# Designing a minibinder for a Halomonas PAS fold-containing protein

The target is a PAS fold-containing protein from Halomonas.

Target sequence: MTTNPSELTACGSWWEHAPTGQLLVDAQGVVYACNAQLAEWIGRPSSALIGQLASGLFDPASRVVYLGLFAFRMATMGRVDEVHLVLRSVHHDDIPVLSCAARLTVDDERLTQISLLPIYRNNRLESELMYARQAAGKADDERSQALEALEQTKQQLRNIKDVHD

Starting binder: SDEEVVERFLDRLAMGRFNRKDDREGLDAFIRYFERFIDRVLASGDGDEEERAFLAELIEALLELLEEIGYDDDEAIRAFRRALRALRR

Computed backbone of the complex, before any changes:
């Protein structure tokens, strides 16, 4: 158990050293506290994360999900379950995480507690599926462009034939 | 409903399933829904500092996403940029 709980006075060592990422966010979306595991994944000390916008921890798509879906579900349900986000890291590839959240009060601050669990295996499968779908879509686009070009060529040939005939 | 379209689109983003071709209709619908929401906040003048800051942050995130995916509706992008400037006054 740690005797220096400045980042989270009530939870001590089990929160600070939990194998999951732990994050507290205030009502303005600012990082109030984060545990050692989350800081390690991001590759920045917790002191550098505190005071920053929590949405900045995530990649662009995840920022939209975090600000839109998280905020909506927290407002309507008081909790968030099983939302996929992607953490940015200064040392590593981005880290896909599964997230959940609930309201919490610490030192008279109304906070959102967010827990983050890495999901590398699931994210790789979804990425492979997305890549395959994008490749198929690109092939369809190329086919459509080729068909359009062929139709234009057919029209040009008709125009030439009409002139000779 | 509009709320269902927004949630479905955000769920697909959250699952890493967004595909630019397959989900263009959903993205366009989300953008139209969100534009209406922004217009209501700006017209009503009821954006307290917290609500205005939240909305500005969301618009910034959306603009970053749209740039990353090569979204081609310049009128919508200009509208969001105008809204962002208005929220930050």
């Amino acid at each position: 158990m740690t005797t220096n709980p400045s980042e989270l006075t009530a939870c001590g060592s089990w929160w600070e050293h939990a194998p999951t990422g732990q994050l507290l966010v205030d009502a303005q979306g600012v990082v109030y506290a984060c545990n050692a595991q989350l800081a390690e994944w991001i590759g920045r000390p917790s002191s550098a994360l505190i005071g920053q916008l929590a949405s900045g921890l995530f990649d662009p798509a995840s920022r939209v999900v975090y600000l839109g879906l998280f905020a909506f579900r927290m407002a309507t349900m008081g909790r968030v379950d099983e939302v996929h986000l992607v953490l940015r890291s200064v040392h590593h590839d981005d880290i896909p995480v599964l997230s959940c959240a609930a309201r919490l009060t610490v030192d008279d601050e109304r906070l959102t507690q967010i827990s983050l669990l890495p999901i590398y295996r699931n994210n790789r499968l979804e990425s492979e599926l997305m890549y395959a779908r994008q490749a198929a879509g690109k092939a369809d686009d190329e086919r459509s462009q080729a068909l359009e070009a062929l139709e234009q060529t057919k029209q040009q040939l008709r125009n030439i034939k009409d002139v000779h005939d | 409903s509009d709320e269902e379209v927004v949630e479905r689109f955000l769920d697909r983003l959250a699952m890493g399933r967004f595909n630019r071709k397959d989900d263009r209709e959903g993205l366009d619908a989300f953008i139209r829904y969100f534009e209406r929401f922004i217009d209501r906040v700006l017209a009503s003048g009821d954006g307290d500092e917290e609500e205005r800051a939240f909305l500005a942050e969301l618009i910034e995130a959306l603009l970053e996403l749209l740039e990353e995916i090569g979204y081609d509706d310049d009128e919508a992008i200009r509208a969001f940029r105008r809204a962002l400037r208005a929220l930050r006054r």

All structures and binding effects described here are computed predictions, not measurements.

## Round 1

Q: In the binder's third helix, Leu58 rests against target Leu67, while Glu64 touches target Pro60 and forms a salt bridge with Arg63. Does L58I/E64R weaken or strengthen binding?

A: It greatly weakens predicted binding, and the starting design remains the current lead. The model finds no reliable docking arrangement. An arginine facing target Arg63 may turn attraction into repulsion, but the branched isoleucine could also be responsible.

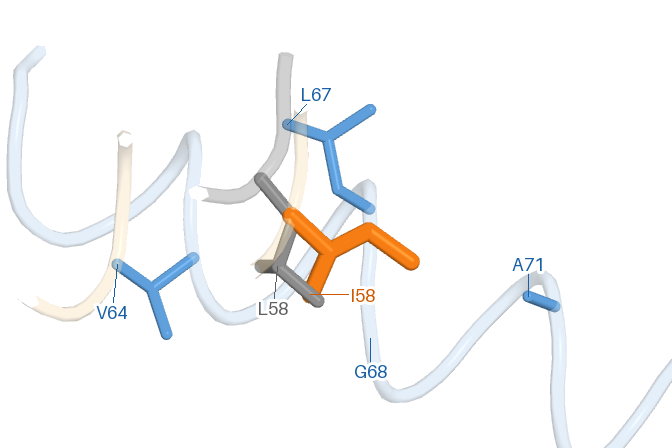
L58I is shown near target Val64, Leu67 and Gly68, with the old side chain gray, the new one orange and target residues blue. Throughout, dashed lines are the polar contacts of just the one model drawn; the text goes by what most predictions agree on, which may be fewer bonds.

## Round 2

Q: Binder Ala61, in the third helix, lies against target Arg63. I'm deciding whether to order A61E. Does it bind better or worse than the current lead?

A: Much worse, by prediction, so it is dropped. No convincing complex forms in the model. Glutamate might seem a natural partner for arginine, but this spot probably has room for only a small side chain.

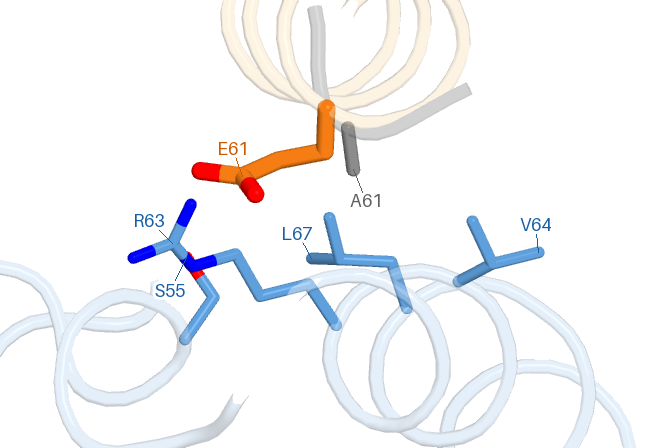
A61E is overlaid on the earlier pose, near target Ser55, Arg63, Val64 and Leu67.

## Round 3

Q: Binder Gly16, in a loop, just grazes target His84. Is my colleague right that G16S binds more poorly than the current lead?

A: No, predicted binding is comparable, and the lead stays. Ser16 makes no lasting contact, though the binder moves and brings its Ala14 and Met15 against target His84. The loop position seems to contribute little directly.

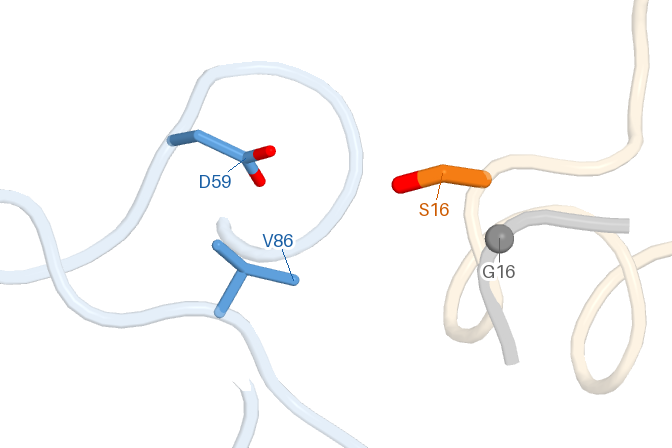
G16S appears near target Asp59 and Val86, with the old binder overlaid on the new pose.

## Round 4

Q: Binder Leu10, in the first helix, contacts target Gly68 and Leu69, and binder Gly16 brushes target His84. Is the interaction likely to be reinforced by L10K/G16N?

A: No, it is predicted to be undermined, and the pair is discarded. The binder's placement becomes uncertain. Putting a charged lysine against a nonpolar patch is a plausible cause, although Asn16 is not tested alone.

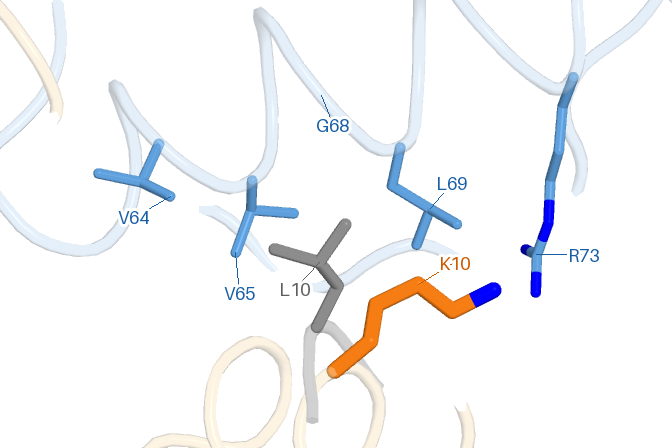
L10K is overlaid on the earlier pose, near target Val65, Gly68 and Leu69.

## Round 5

Q: In the binder's third helix, Leu62 lightly touches target Val64, and Leu65 sits against target Ala61 and Val64. Does L62V/L65I hurt binding?

A: Yes, it hurts predicted binding badly and is not kept. The model cannot place the variant with confidence. Both new residues branch close to the backbone, which may suit the helix and its packing less well than leucine does.

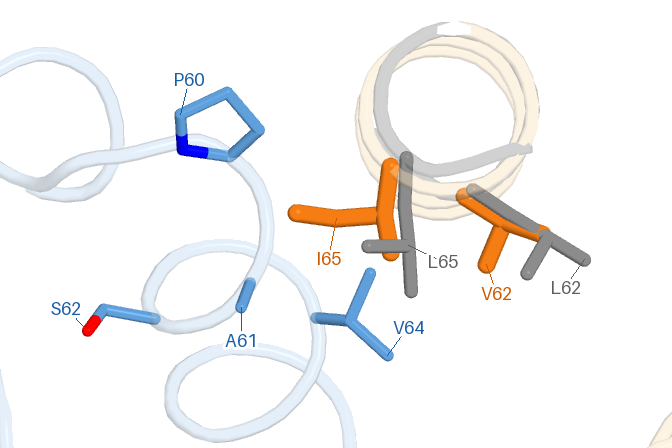
L62V/L65I is overlaid on the earlier pose, near target Pro60, Ala61 and Val64.

## Round 6

Q: In the binder's third helix, Glu50 skims target Ala27 and Gln28, while Glu57 contacts target Leu53 and Leu67 and hydrogen-bonds to Ser55. Does E50L/E57M weaken or strengthen binding?

A: Neither; predicted binding is steady, and the lead is unchanged. Leu50 settles against target Gln28, and Met57 keeps both leucine contacts without the hydrogen bond. Binder Asp11 loses its salt bridge to target Arg73. The added nonpolar contact may offset the polar losses.

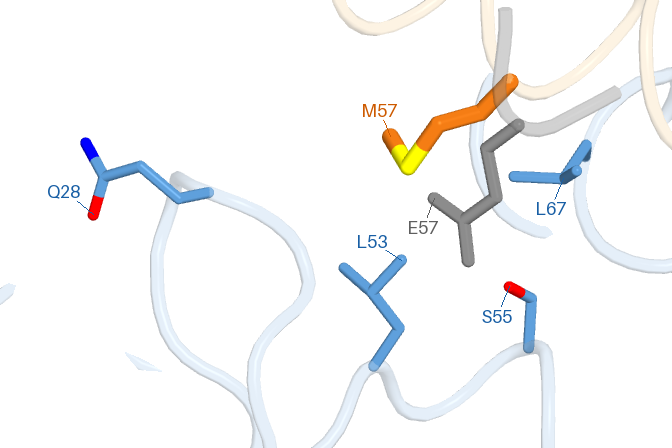
E57M is shown near target Leu53, Ser55 and Leu67.

## Round 7

Q: Binder Met15, at the end of the first helix, makes glancing contact with target His84 and Glu126. Should I expect M15K to bind better or worse than the current lead?

A: Neither, it is predicted to be about the same and is not adopted. Lys15 leans on target His84, while binder Asp11 again loses target Arg73. In this pose, position 15 seems peripheral enough to accept a charge.

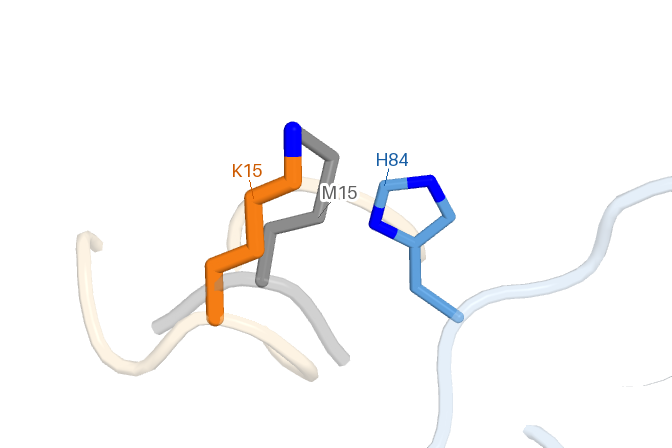
M15K appears beside target His84, with the old binder overlaid on the new pose.

## Round 8

Q: Binder Glu57 touches target Leu53 and Leu67 and hydrogen-bonds to Ser55. Is it true, as my colleague thinks, that E57N binds more poorly than the current lead?

A: No, computed binding is comparable, and the lead stands. The shorter asparagine hardly reaches the two leucines and loses the hydrogen bond. Together with round 6, this suggests the bond to target Ser55 is dispensable in this design.

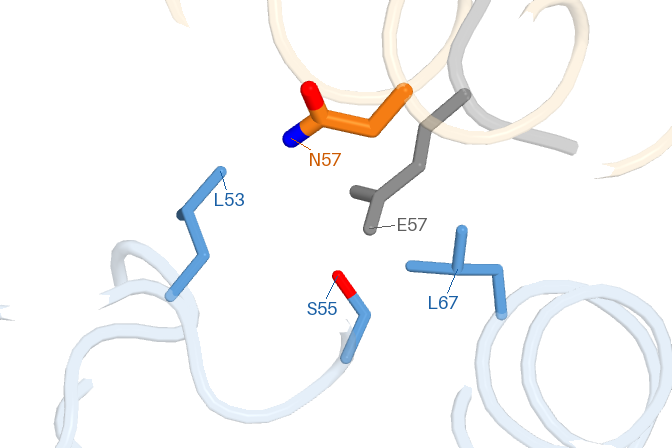
E57N is shown near target Leu53, Ser55 and Leu67.

## Round 9

Q: Binder Leu13, in the first helix, lies against target Val64 and Val65. Is L13V likely to reinforce the interaction?

A: No, the prediction leaves it much as it is, and the lead stays. The binder repositions, with Val13 meeting target Ala61 instead. Binder Met15 gains contact with target His84, and binder Asp11 parts from target Arg73. These exchanges apparently balance out.

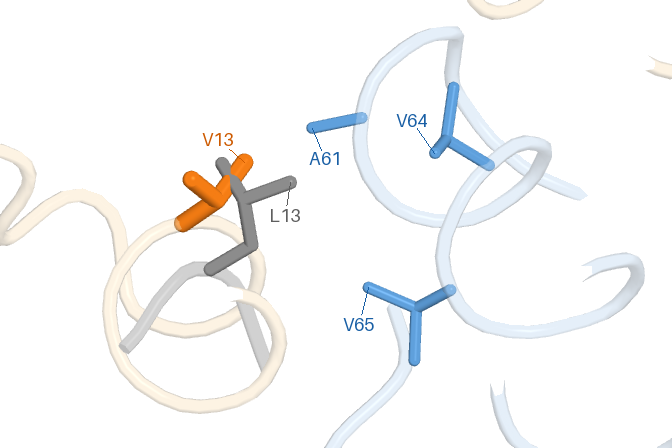
L13V is shown near target Ala61, Val64 and Val65.

## Round 10

Q: Binder Leu58 contacts target Leu67 from the third helix. Does L58W hurt binding?

A: No, predicted binding is essentially unchanged, and the mutation is not carried forward. Trp58 covers target Leu67 and Gly68 and hydrogen-bonds to the backbone of Val64. The site evidently has room for a large ring, but the contacts do not explain why nothing is gained.

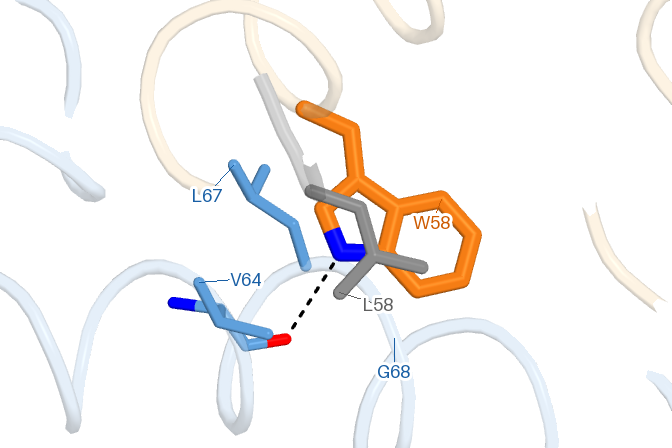
L58W is shown near target Val64, Leu67 and Gly68.

## Round 11

Q: In the binder's first helix, Glu7 only brushes target Arg73, and Leu10 contacts target Gly68 and Leu69. Does E7L/L10M weaken or strengthen binding?

A: It greatly strengthens predicted binding, and this variant becomes the current lead. The binder settles into a new position, with Leu7 against target Leu69 and Val83, and Met10 against target Ala61, Ser62 and Val65. Binder Glu3 now touches target Leu69 and takes over the salt bridge to Arg73 from binder Asp11, which hydrogen-bonds to target His84. Binder Leu13 and Leu65 give up target Val65 and Val64, respectively.

Broader nonpolar coverage probably drives the gain, with leucine suiting the greasy patch and flexible methionine adapting beside it. Neither mutation can be credited alone.

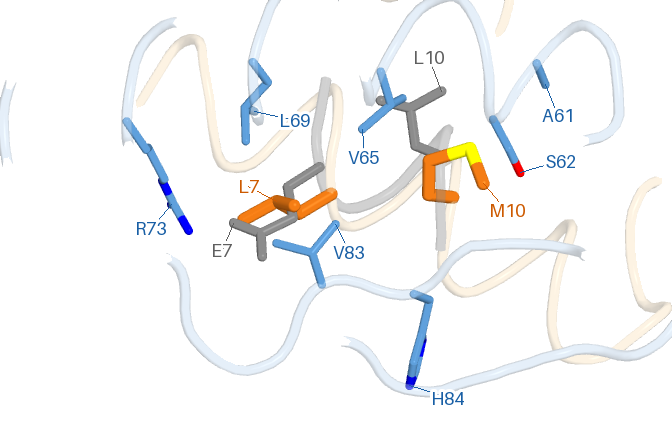
E7L/L10M appears near target Ala61, Val65, Leu69 and Val83, with the old binder overlaid on the new pose.

## Round 12

Q: Binder Met15 now rests against target Asn123 and Glu126. If I order M15K on this background, will it bind better or worse than the current lead?

A: Worse; predicted binding drops sharply, and it is rejected. The binder moves, and the backbones of its Lys15 and Ala14 hydrogen-bond to target His84. Binder Leu13 and Leu65 regain their valine contacts, but binder Glu3 and Leu7 leave target Leu69, and the salt bridge to Arg73 breaks. The mutation was neutral in round 7, so its cost probably comes from disturbing the new pose.

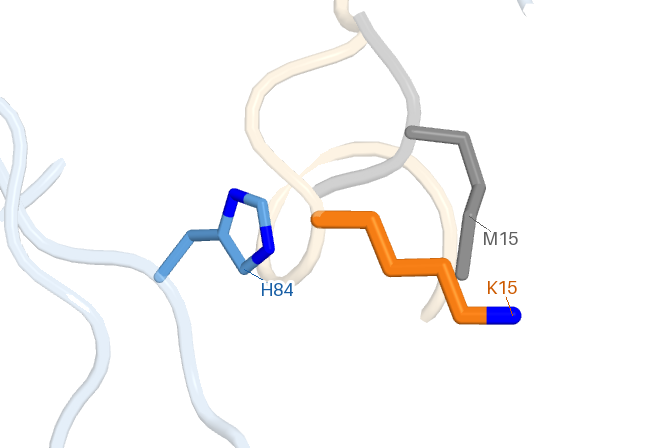
M15K appears beside target His84, with the old binder overlaid on the new pose.

## Round 13

Q: Binder Phe37, in the second helix, contacts target Gly68 and Phe72, and binder Leu58 contacts target Val64 and Leu67. Is my colleague right that F37E/L58K binds more poorly than the current lead?

A: Yes, the prediction is far poorer, and the lead stays. Glu37 has no stable contact, and Lys58 keeps only target Leu67. As the binder shifts, its Glu3 loses target Leu69 and Arg73, and its Leu7 loses target Val83. Charges probably suit this nonpolar face poorly, though their separate effects are unknown.

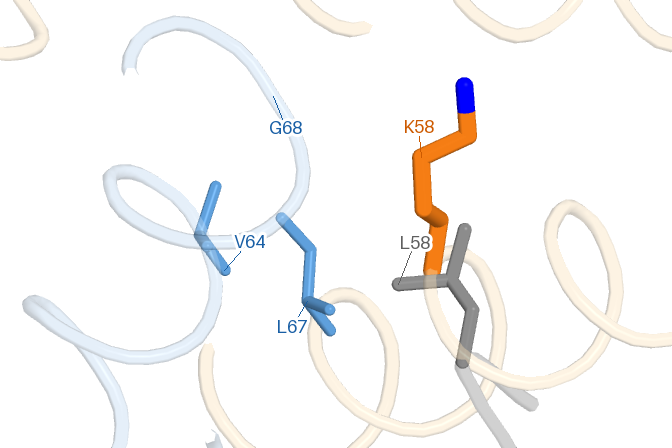
L58K is shown near target Val64, Leu67 and Gly68.

## Round 14

Q: Binder Met15 touches target Asn123 and Glu126, and binder Ala61 nestles against target Arg63 and Val64. Is the interaction likely to be reinforced by M15E/A61F?

A: No, it is predicted to be severely undermined, and both are dropped. No trustworthy pose emerges. Phenylalanine may overfill the space at binder position 61, consistent with round 2, and Glu15 could also repel target Glu126.

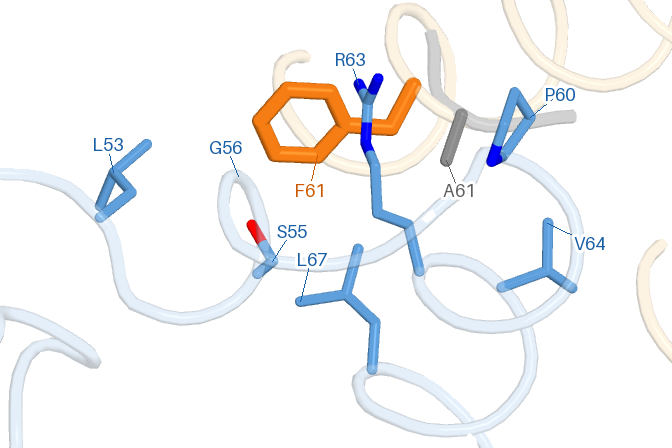
A61F is overlaid on the earlier pose, near target Arg63, Val64 and Leu67.

## Round 15

Q: Binder Met15 lies against target Asn123 and Glu126, while binder Glu57 hydrogen-bonds to target Ser55 and touches Leu67. Does M15R/E57R hurt binding?

A: Yes, computed binding suffers greatly, so the lead is retained. Arg15 contacts and hydrogen-bonds to target His84, and Arg57 rests on target Leu53. The binder is displaced, its Glu3 losing target Leu69 and Arg73 and its Leu7 losing target Val83. The resemblance to round 12 points toward position 15, but Arg57 may contribute.

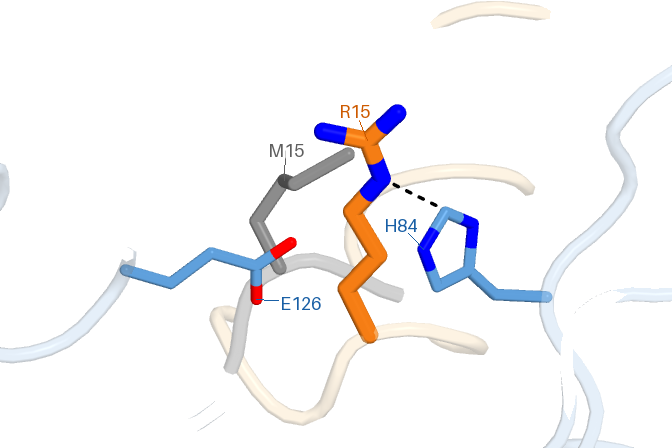
M15R appears near target His84 and Glu126, with the old binder overlaid on the new pose.

## Round 16

Q: Binder Phe30, in the second helix, covers target Val64 and Val65, and binder Phe54, in the third, contacts target Leu67. Does F30Y/F54V weaken or strengthen binding?

A: It weakens predicted binding substantially and is set aside. Tyr30 touches target Val64 and hydrogen-bonds to its backbone, while Val54 scarcely reaches target Gln28 and Leu67. Binder Met10 moves onto target Leu69 as binder Glu3 and Leu7 leave it, and Leu7 also loses target Val83. The added hydroxyl, the missing ring or both may unseat the binder.

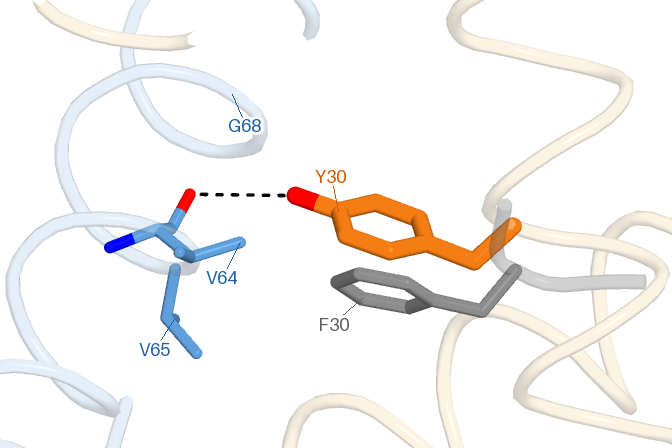
F30Y appears near target Val64, Val65 and Gly68, with the old binder overlaid on the new pose.

## Round 17

Q: Binder Glu3, in the first helix, touches target Leu69 and pairs with Arg73, while binder Glu50 grazes target Gln28. I'm weighing an order for E3D/E50D. Does it bind better or worse than the current lead?

A: Worse; predicted binding drops, and the lead holds. Asp50 still grazes target Gln28, but Asp3 makes no consistent contact. The binder shifts, its Leu7 losing target Val83 and its Met10 losing target Ala61 and Ser62. Aspartate is probably too short at position 3, although that mutation is not isolated.

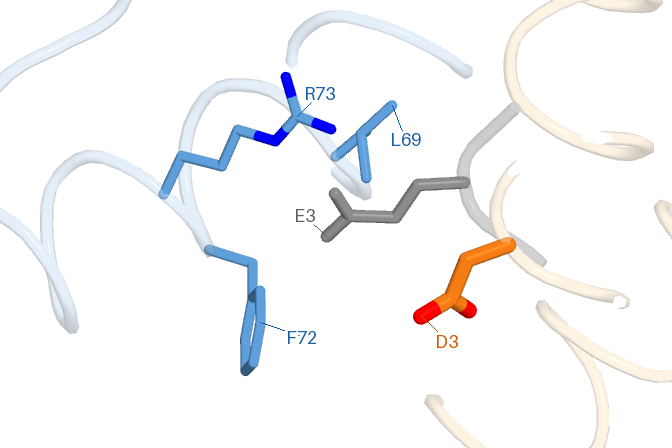
E3D is shown near target Leu69, Phe72 and Arg73.

## Round 18

Q: Binder Leu65, in the third helix, sits against target Pro60 and Ala61. My colleague thinks L65F binds more poorly than the current lead. Is that true?

A: No, it is predicted to bind more strongly and becomes the current lead. Phe65 keeps both partners, and its flat ring may cover them better. With the binder repositioned, its Tyr33 reaches target Leu69 and its Glu64 gains a salt bridge to target Arg88. These gains apparently outweigh the contacts lost between binder Ala14 and Met15 and target Asn123, and between binder Ala61 and target Val64.

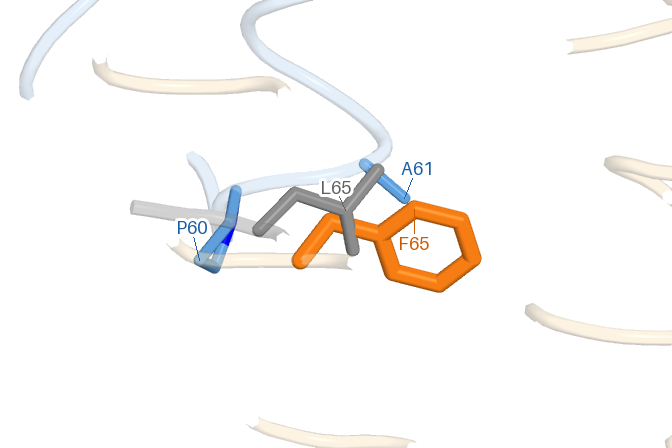
L65F is shown near target Pro60 and Ala61.

## What this target wants from a binder

The best design carries E7L/L10M/L65F. It is predicted to bind far better than the starting design, with a confidently modelled interface.

Final binder: SDEEVVLRFMDRLAMGRFNRKDDREGLDAFIRYFERFIDRVLASGDGDEEERAFLAELIEALLEFLEEIGYDDDEAIRAFRRALRALRR

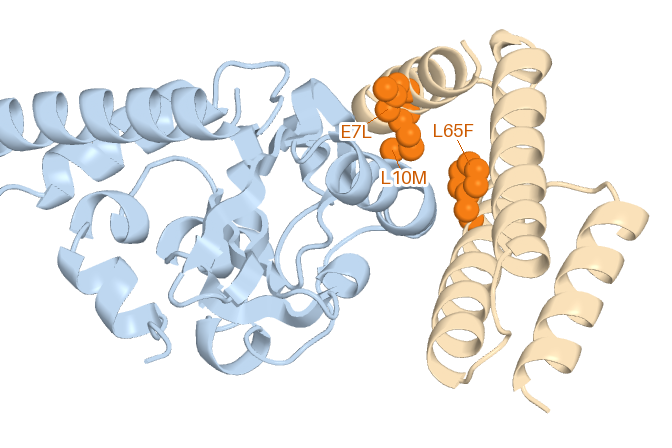
The final complex has the target in pale blue, the binder in pale orange and the side chains mutated in E7L/L10M/L65F as orange spheres.

Above all, the predictions favor nonpolar coverage of the target helix from Pro60 to Leu69. The binder's first helix supplies Val6 and Leu7 against target Leu69, with Leu7 also reaching target Val83, and Met10 against target Ala61, Ser62 and Val65. Its second helix lays the rings of Phe30, Tyr33, Phe34 and Phe37 over target Val64, Val65, Gly68 and Leu69. In its third helix, Phe54, Leu58 and Leu62 cover target Val64 and Leu67, and an aromatic at position 65 suits target Pro60 and Ala61.

Around this core, the predictions favor long acidic side chains, with binder Glu3 facing target Arg73 and binder Glu64 facing target Arg63 and Arg88. They also favor a small residue at binder position 61 and, once E7L/L10M is present, methionine at position 15, which ends up against target Ile119.

The predictions argue against enlarging binder Ala61 or putting lysine at position 15 in the final pose. On evidence from paired mutations only, they also disfavor charges at binder positions 10, 37 and 58, shortening Glu3, reversing the charge of Glu64, and the substitutions F30Y/F54V and L62V/L65I. An extra hydrogen bond is no guarantee of better predicted binding, especially when it comes with the loss of contacts made by binder Glu3 and Leu7.